# An antibody Fv against a putative pterin-4-alpha-carbinolamine dehydratase from Ulvibacterium

Target: MEKLSERTITERLEKFERWQYKDGAIEANFTFKDFREAFSMMTHIAFECEAHNHHPDWTNVYNSLKIRLNTHDAGGVTEKDFQLAHSIEEIIL

Starting Fv, numbered sequentially along each chain: VH: QVHLEESGGGLVKPGGSLRLSCVASGFTFSNYRMSWIRQAPGKGLEWLSYIRAEEDYTSNADSMKGRFTISRDNARSSLYLQVHSLRVEDTAVYYCARIFVDRERNARFFDHWGQGTLVTVSS VL: QSALTQPPSASGTPGQRVTISCSGSSSNLIRLNIHWYQQLPGTAPKLLIYSDDNRASGVPDRFSGSRSGTSASLAISGLRSEDEADYYCAAKDSFLRRDVFGTGTKVTVL

Computed backbone of the complex, before any changes:
């Protein structure tokens, strides 16, 4: 899987408003009603990550979830990261 | 004033095909997700499918089973549902609906509906 | 396959309060935002309540929604003859990534 250029990443993110390019990854922040909702959502996302064989660097504090995606083997952001990001959005929305 | 106008329904024999259309006005169609929902006579609402604004992702109910295809033409502000291999149980009013995405609440819902187009599958 | 169950009917006289329940049969629904749609006879559905308890634009405040766990409720206070309609709850099943409608409740004004 080939690393995307910063131009391509920026263009893809123009219509993907929750996500931003930061420090070699695409990143989104989500806020839920409470911890139960946040953790339940993480569980559903985890199954999707297994289906993609692609896993985020993520942090949960109470009702807040930060998700960072990049492709370690490619040294940057690839189409694999965008595919998972779109799936995550469909799970949460 | 948001308006959704469905068309393309009618009487068709089992095994037949139809193409349902929904023309949108009063909003920037290309910014919104769209959905098809149907209602059999005397029955409840059944979600069928939705399509994202970018046309690159769809989600479909099991009841479609590869027989129905959702598509859109953003230049024409139009949503389509191609229906194949129609069965008597597909008889229903088919509604076009706009999806509002509430990112603050992590929710989506059908904020505007068309009047529906009737599909009758009968010998 | 509906995962949201509603009573098939509810009734009241003008001025009374009617409540309609909507309950999920799956733990996947415990964290879902519940929406409510009103369908007047012979018309298309319209959005009534979104995200559990928010009224859509133009909806009178005698309509209210609430949710506790996988169970939601729509209340109609000060019941009027024009409230006679079918009411549907709706949610997303995030695991299956699809929208789900409740079984529907016919409200009759006596």
């Amino acid at each position: 899987m080939e690393k995307l250029s910063e131009r391509t990443i920026t263009e893809r993110l123009e219509k993907f408003e929750r996500w931003q390019y930061k420090d070699g990854a695409i990143e989104a922040n989500f806020t839920f009603k409470d911890f139960r909702e946040a953790f339940s959502m993480m569980t559903h996302i985890a199954f999707e990550c297994e289906a993609h064989n692609h896993h985020p660097d993520w942090t949960n504090v109470y009702n807040s979830l930060k998700i960072r995606l990049n492709t370690h083997d490619a040294g940057g952001v690839t189409e694999k990261d965008f595919q998972l990001a779109h799936s995550i959005e469909e799970i949460i929305l | 004033q948001v308006h959704l106008e469905e068309s393309g329904g009618g009487l068709v024999k089992p095994g037949g095909s139809l193409r349902l259309s929904c023309v949108a006005s009063g909003f920037t169609f290309s910014n919104y997700r769209m959905s098809w929902i149907r209602q059999a006579p005397g029955k409840g609402l059944e979600w069928l499918s939705y399509i994202r604004a970018e046309e690159d992702y769809t989600s479909n109910a099991d009841s479609m089973k590869g027989r129905f295809t959702i598509s859109r033409d953003n230049a024409r502000s139009s949503l389509y549902l191609q229906v194949h291999s129609l069965r008597v149980e597909d008889t229903a009013v088919y509604y076009c609906a706009r999806i509002f995405v509430d990112r603050e609440r992590n929710a989506r819902f059908f904020d505007h509906w068309g009047q529906g187009t009737l599909v009758t599958v009968s010998s | 396959q509906s995962a949201l169950t509603q009573p098939p009917s509810a009734s009241g006289t003008p001025g009374q309060r009617v409540t309609i329940s909507c309950s999920g049969s799956s733990s996947n629904l415990i964290r879902l935002n519940i929406h409510w749609y009103q369908q007047l006879p012979g018309t298309a559905p319209k959005l009534l309540i979104y995200s559990d308890d928010n009224r859509a634009s133009g909806v009178p405040d005698r309509f209210s929604g609430s949710r506790s766990g996988t169970s939601a409720s729509l209340a109609i206070s000060g019941l009027r003859s024009e409230d006679e309609a079918d009411y549907y709850c709706a949610a997303k099943d995030s695991f299956l990534r699809r929208d789900v409608f409740g079984t529907g409740t016919k409200v009759t004004v006596l």

All structures and binding outcomes here are computer predictions, not measurements.

## CDR-H3 and CDR-L1

How does heavy-chain S30D/R103Y/A107S alter the interaction? S30 has no steady contact, A107 grazes target L93, and R103 salt-bridges target E17 and E89 but lies near positive R18. The predicted interaction is enhanced, and this variant becomes the parent. Y103 keeps the backbone hydrogen bond to R18 and packs against E17, R18 and L93. Relieving charge repulsion may help, though no mutation is isolated.

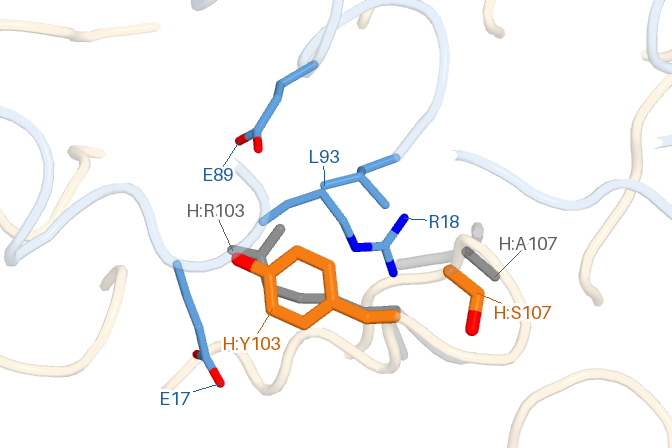
Heavy-chain R103Y/A107S near target E17, R18 and L93, with old side chains gray, new ones orange and target residues blue. Only one of the repeated predictions is pictured each time, with dashes for its possible hydrogen bonds; a bond that most other predictions lack is treated as absent in the text.

In which direction does heavy-chain Y103R with light-chain R31E/R97K push binding? Y103 lies against target E17, R18 and L93; R31 touches target M41 and the I92 backbone; R97 salt-bridges target E48. Downward, the model predicts. E31 pairs with target R36 and K97 holds E48, but R103 retains only its backbone bond, so lost packing may contribute.

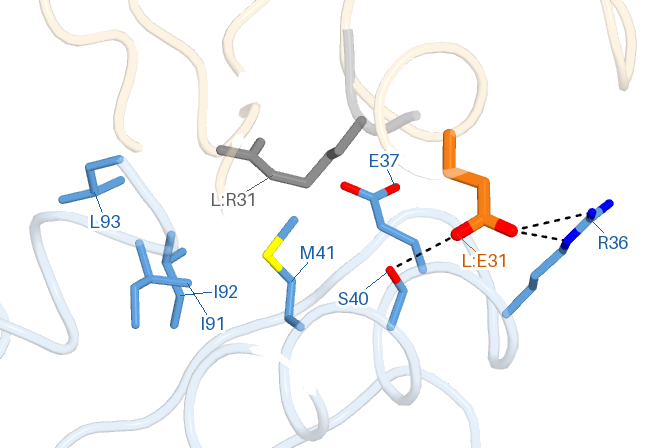
Light-chain R31E near target R36, S40 and M41.

Heavy-chain S107R with light-chain R31K/R97S: keep or toss? S107 skims target L93, R31 touches M41, and R97 pairs with E48. Toss; predicted binding worsens. R107 gains a salt bridge to target E37 and K31 preserves the old contacts, but S97 gives up E48, a plausible cost.

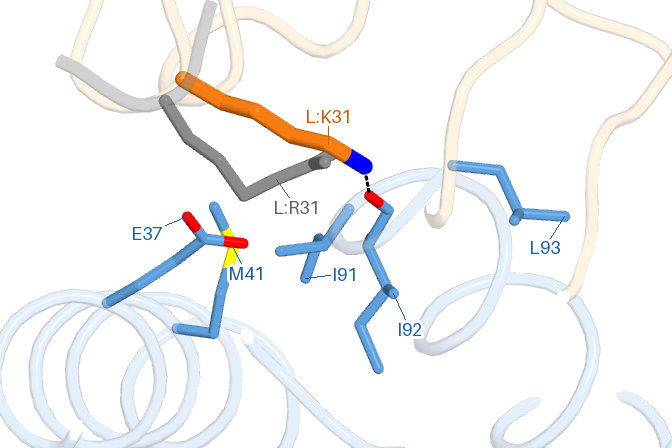
Light-chain R31K near target M41 and I92.

What does light-chain R31F do to the interaction? R31 rests on target M41 and hydrogen-bonds to the I92 backbone. The predicted interaction is essentially unaltered, so the parent stays. F31 makes no steady contact, but light-chain K92 picks up the I92 bond, perhaps compensating.

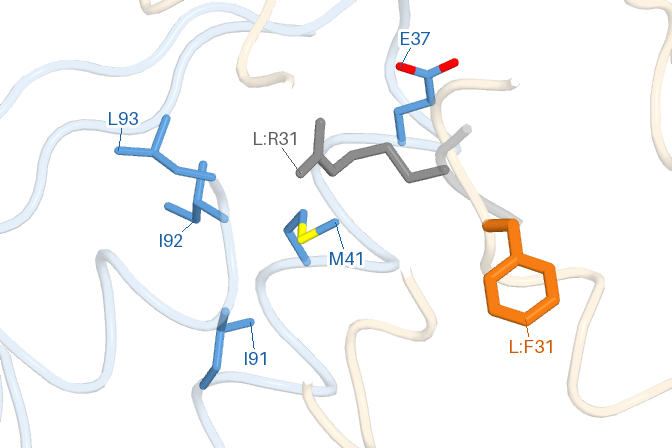
Light-chain R31F near target M41 and I92.

Which way does heavy-chain D30E with light-chain R31N/S94T move binding? D30 brushes target K15, R31 touches M41 and I92, and S94 grazes H44 and I91. Hardly anywhere, by prediction, and the parent stands. N31 still meets M41 and T94 packs against M41, H44 and I91, without net benefit.

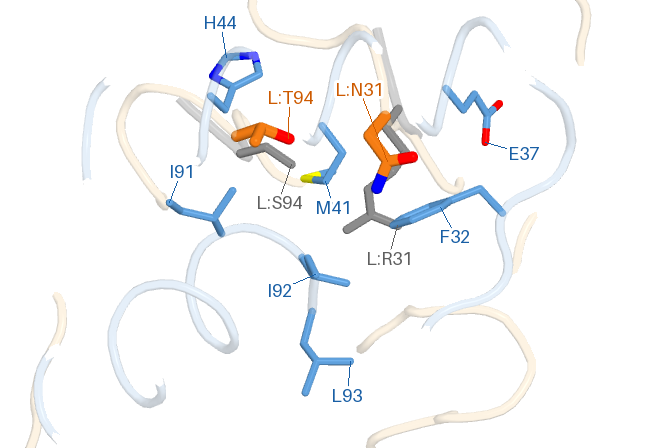
Light-chain R31N/S94T near target M41, H44 and I91.

## Around target E48 and E90

Heavy-chain Y57R/R108Y with light-chain S94E/R97F: keep or toss? Y57, R108 and R97 all contact target E90, R97 also pairs with E48, and S94 grazes I91. Toss; predicted binding is far worse. No reliable pose emerges, but removing two arginines and adding a glutamate probably suits this acidic patch poorly.

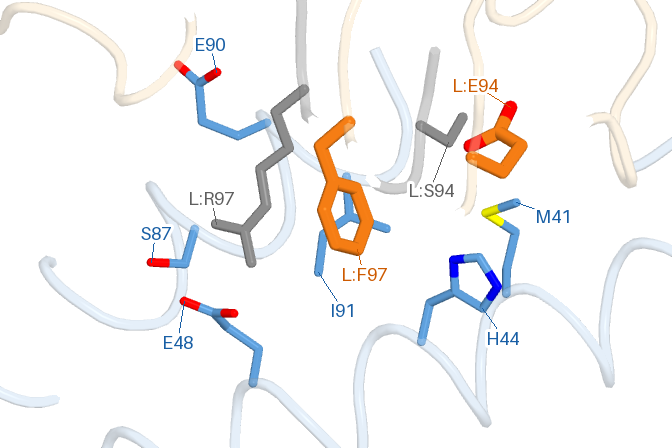
Light-chain S94E/R97F near target H44, E48, E90 and I91.

How does light-chain R97K alone affect the interaction? R97 salt-bridges target E48 and leans on E90. The predicted interaction barely changes, and the parent keeps arginine. K97 maintains both contacts and adds target I91, suggesting that either positive side chain serves.

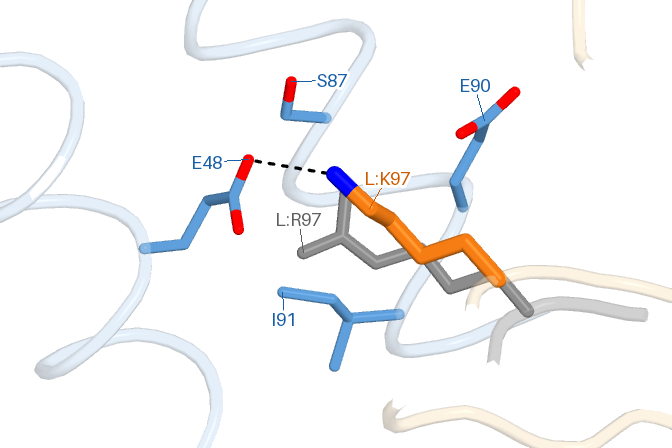
Light-chain R97K near target E48, E90 and I91.

In which direction does heavy-chain R52K push binding? R52 packs against target F16 and H86 and salt-bridges E90. Predicted binding stays put, as does the parent. K52 only hydrogen-bonds to H86, so this particular salt bridge seems dispensable.

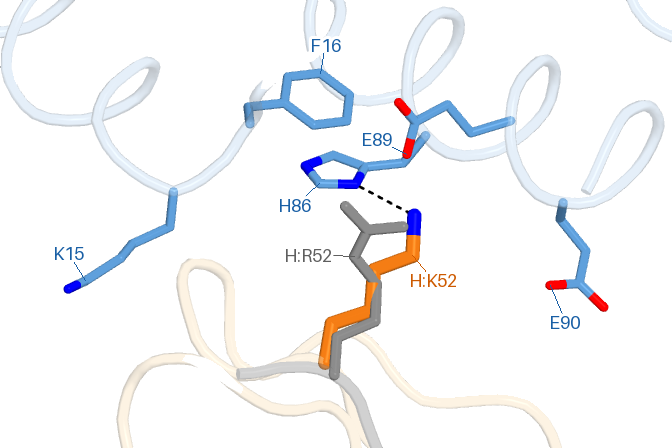
Heavy-chain R52K near target F16, H86 and E90.

## The target's C-terminus and neighboring loops

Heavy-chain D30Q/N106Y with light-chain R31I/S94F: keep or toss? N106 hydrogen-bonds to the target T31 backbone and packs against I92; D30 brushes K15, R31 touches M41, and S94 grazes I91. Toss; predicted binding falls sharply. The model finds no dependable pose. Bulky rings at 106 or 94 might crowd the interface.

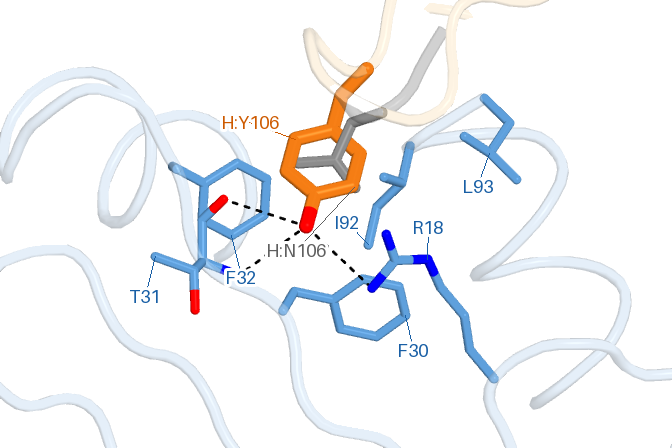
Heavy-chain N106Y near target T31 and I92.

How does heavy-chain Y103R with light-chain R31E/D52N alter the interaction? Y103 covers target E17, R18 and L93, R31 touches M41, and D52 salt-bridges K33. The predicted interaction is greatly diminished. R103 pairs with E17 but leaves L93, N52 loses K33, and E31 sits near negative target E37. Repulsion and lost contacts probably add up.

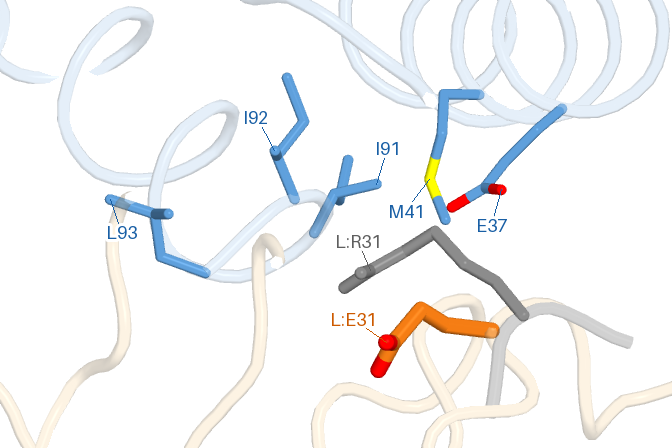
Light-chain R31E near target E37 and M41.

Where does heavy-chain R52K/Y57L/N106Y with light-chain K92R send binding? R52 and Y57 contact target H86 and E90, N106 holds T31, and K92 hydrogen-bonds to the backbones of E90, I91 and L93. Steeply downward, the model predicts, with no trustworthy pose. R52K is tolerated alone, pointing toward the other mutations; N106Y again accompanies a large loss.

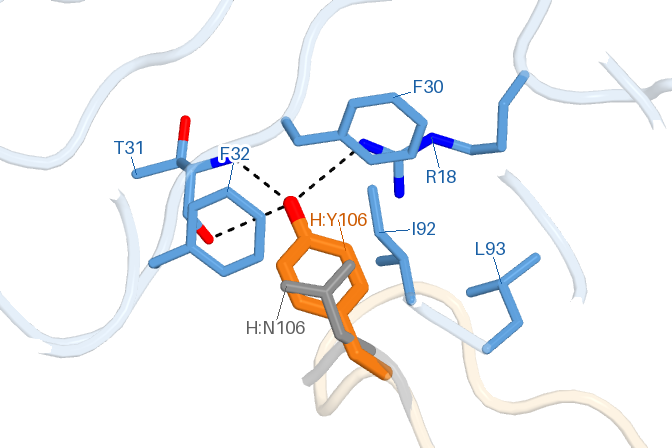
Heavy-chain N106Y near target R18, T31 and I92.

Light-chain R31K/K92V/S94E/R97S: keep or toss? R31 touches target M41, K92 grips the C-terminal backbone, S94 skims I91, and R97 pairs with E48. Toss; predicted binding is much worse. The pose is uncertain, but valine cannot supply lysine's side-chain hydrogen bonds, and the mutations remove positive charge facing an acidic surface.

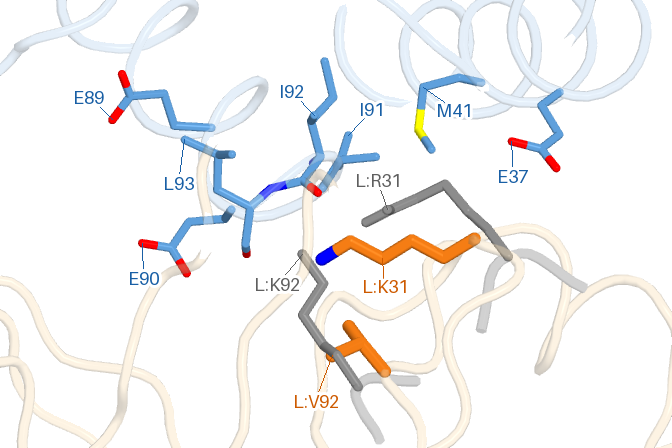
Light-chain R31K/K92V near target M41, E90, I91 and L93.

What does heavy-chain Y57W/Y103Q/S107Y with light-chain D52N do to the interaction? Y57 lies on target H86 and E90, Y103 and S107 reach L93, and D52 pairs with K33. The predicted interaction is diminished, so the parent stays. Q103 hydrogen-bonds to target E17 but leaves L93, W57 leaves E90, and N52 releases K33; any of these losses could contribute.

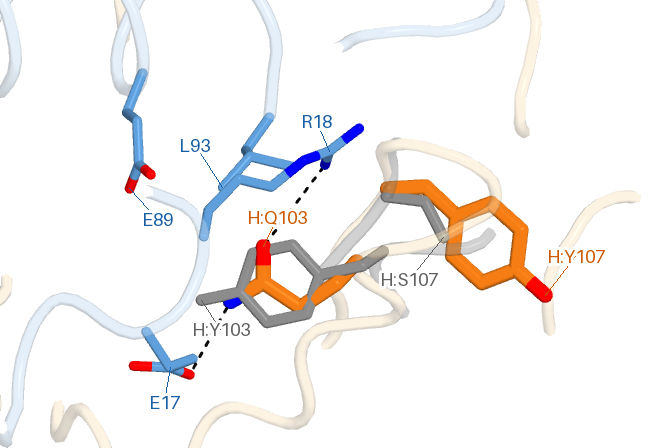
Heavy-chain Y103Q/S107Y near target E17, R18 and L93.

## The target helices and the interface rim

In which direction does light-chain R31K alone push binding? R31 contacts target M41 and the I92 backbone. Nowhere much, by prediction, and the parent is unchanged. K31 keeps M41 and salt-bridges target E37, apparently an even trade for the I92 bond.

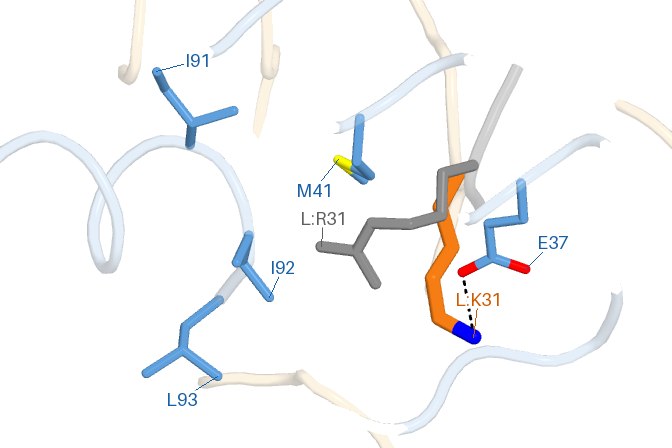
Light-chain R31K near target E37, M41 and I92.

Heavy-chain Y50N/E54Y with light-chain K92F/R97K: keep or toss? Y50 hydrogen-bonds to target E90, E54 brushes K15, K92 holds the C-terminal backbone, and R97 pairs with E48. Toss; predicted binding worsens. Y54 and F92 pack against the target and K97 retains E48, but the hydrogen bonds from 50 and 92 vanish. Packing seems a poor replacement for them.

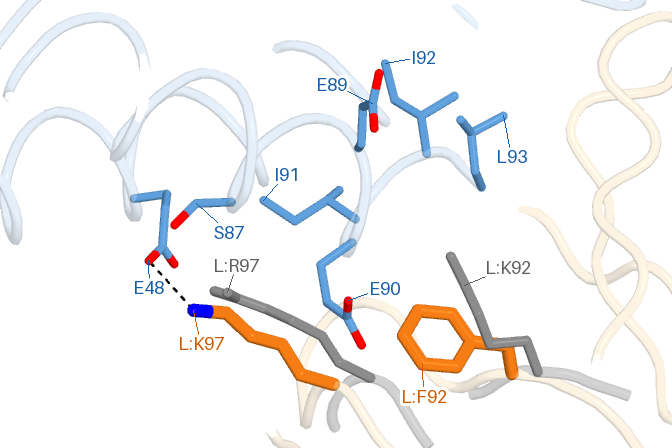
Light-chain K92F/R97K near target E48, E90 and I91.

How does heavy-chain R33Y with light-chain L29S/R31F/R98Q alter the interaction? R33 salt-bridges target E89 and E90, R31 touches M41 and I92, and L29 and R98 have no steady contact. The predicted interaction is enhanced, making this the parent. No new side chain holds the target steadily, but light-chain N28 and I30 engage target H44 and S40, and heavy-chain R108 bonds to the L93 backbone. CDR-L1 may settle better, though no single mutation can be credited.

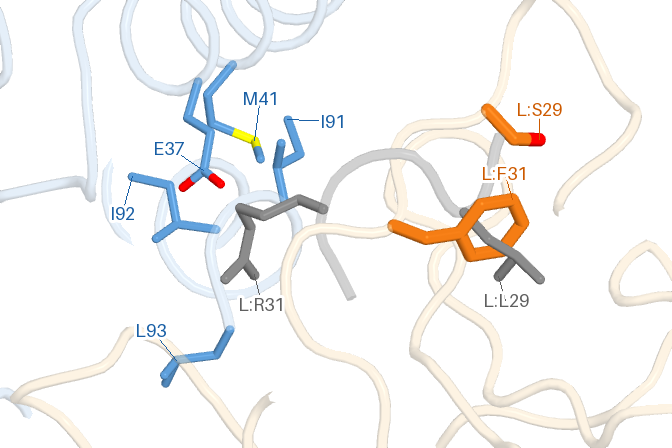
Light-chain L29S/R31F near target E37, M41 and I92.

Which way does light-chain S51E move binding? S51, in CDR-L2, has no steady target contact. Upward, the model predicts, and the mutation is kept. E51 makes no steady contact either, while light-chain S94 shifts its hydrogen bond from target H44 to the I91 backbone. The contacts do not clearly explain the gain.

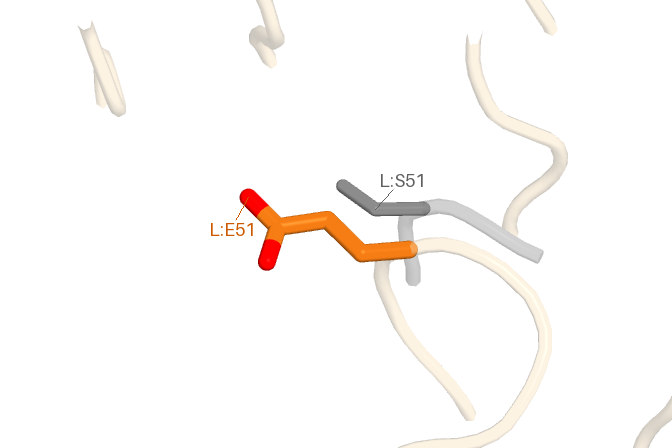
Light-chain S51E, with no target residue close enough to draw.

## What the target favors

The best design carries heavy-chain S30D/R33Y/R103Y/A107S and light-chain L29S/R31F/S51E/R98Q. It is predicted to bind far better than the start, with a confidently modelled interface.

Final sequence: VH: QVHLEESGGGLVKPGGSLRLSCVASGFTFDNYYMSWIRQAPGKGLEWLSYIRAEEDYTSNADSMKGRFTISRDNARSSLYLQVHSLRVEDTAVYYCARIFVDYERNSRFFDHWGQGTLVTVSS VL: QSALTQPPSASGTPGQRVTISCSGSSSNSIFLNIHWYQQLPGTAPKLLIYEDDNRASGVPDRFSGSRSGTSASLAISGLRSEDEADYYCAAKDSFLRQDVFGTGTKVTVL

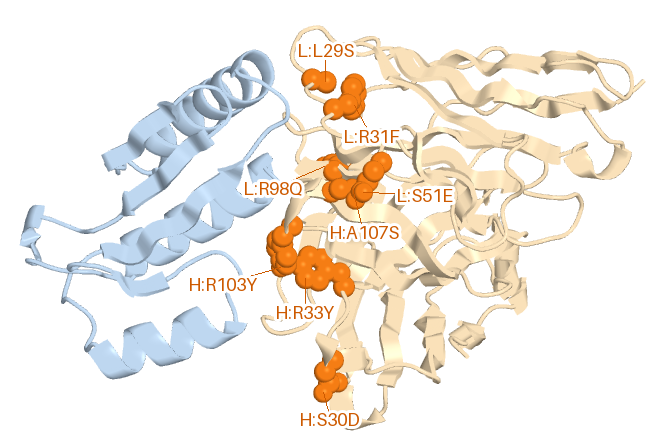
The final complex, with the target pale blue, the binder pale orange and mutated side chains as orange spheres.

The predictions favor hydrogen-bond donors around the target's C-terminal residues, E90 to L93: light-chain K92 and heavy-chain R108 for the backbone, and heavy-chain Y50 for E90. They also favor aromatic packing from heavy-chain Y57 and Y103, a compact polar residue at heavy-chain 106, and arginine or lysine at light-chain 97 opposite target E48. Much of this evidence comes from combined mutations.

Light-chain 31 tolerates lysine, asparagine or phenylalanine, and glutamate helps at light-chain 51. Not every salt bridge is needed, as heavy-chain 33 and 52 suggest. The predictions argue against combinations that replace light-chain K92, put tyrosine at heavy-chain 106, remove the positive charge at light-chain 97, or introduce light-chain R31E, D52N or S94E.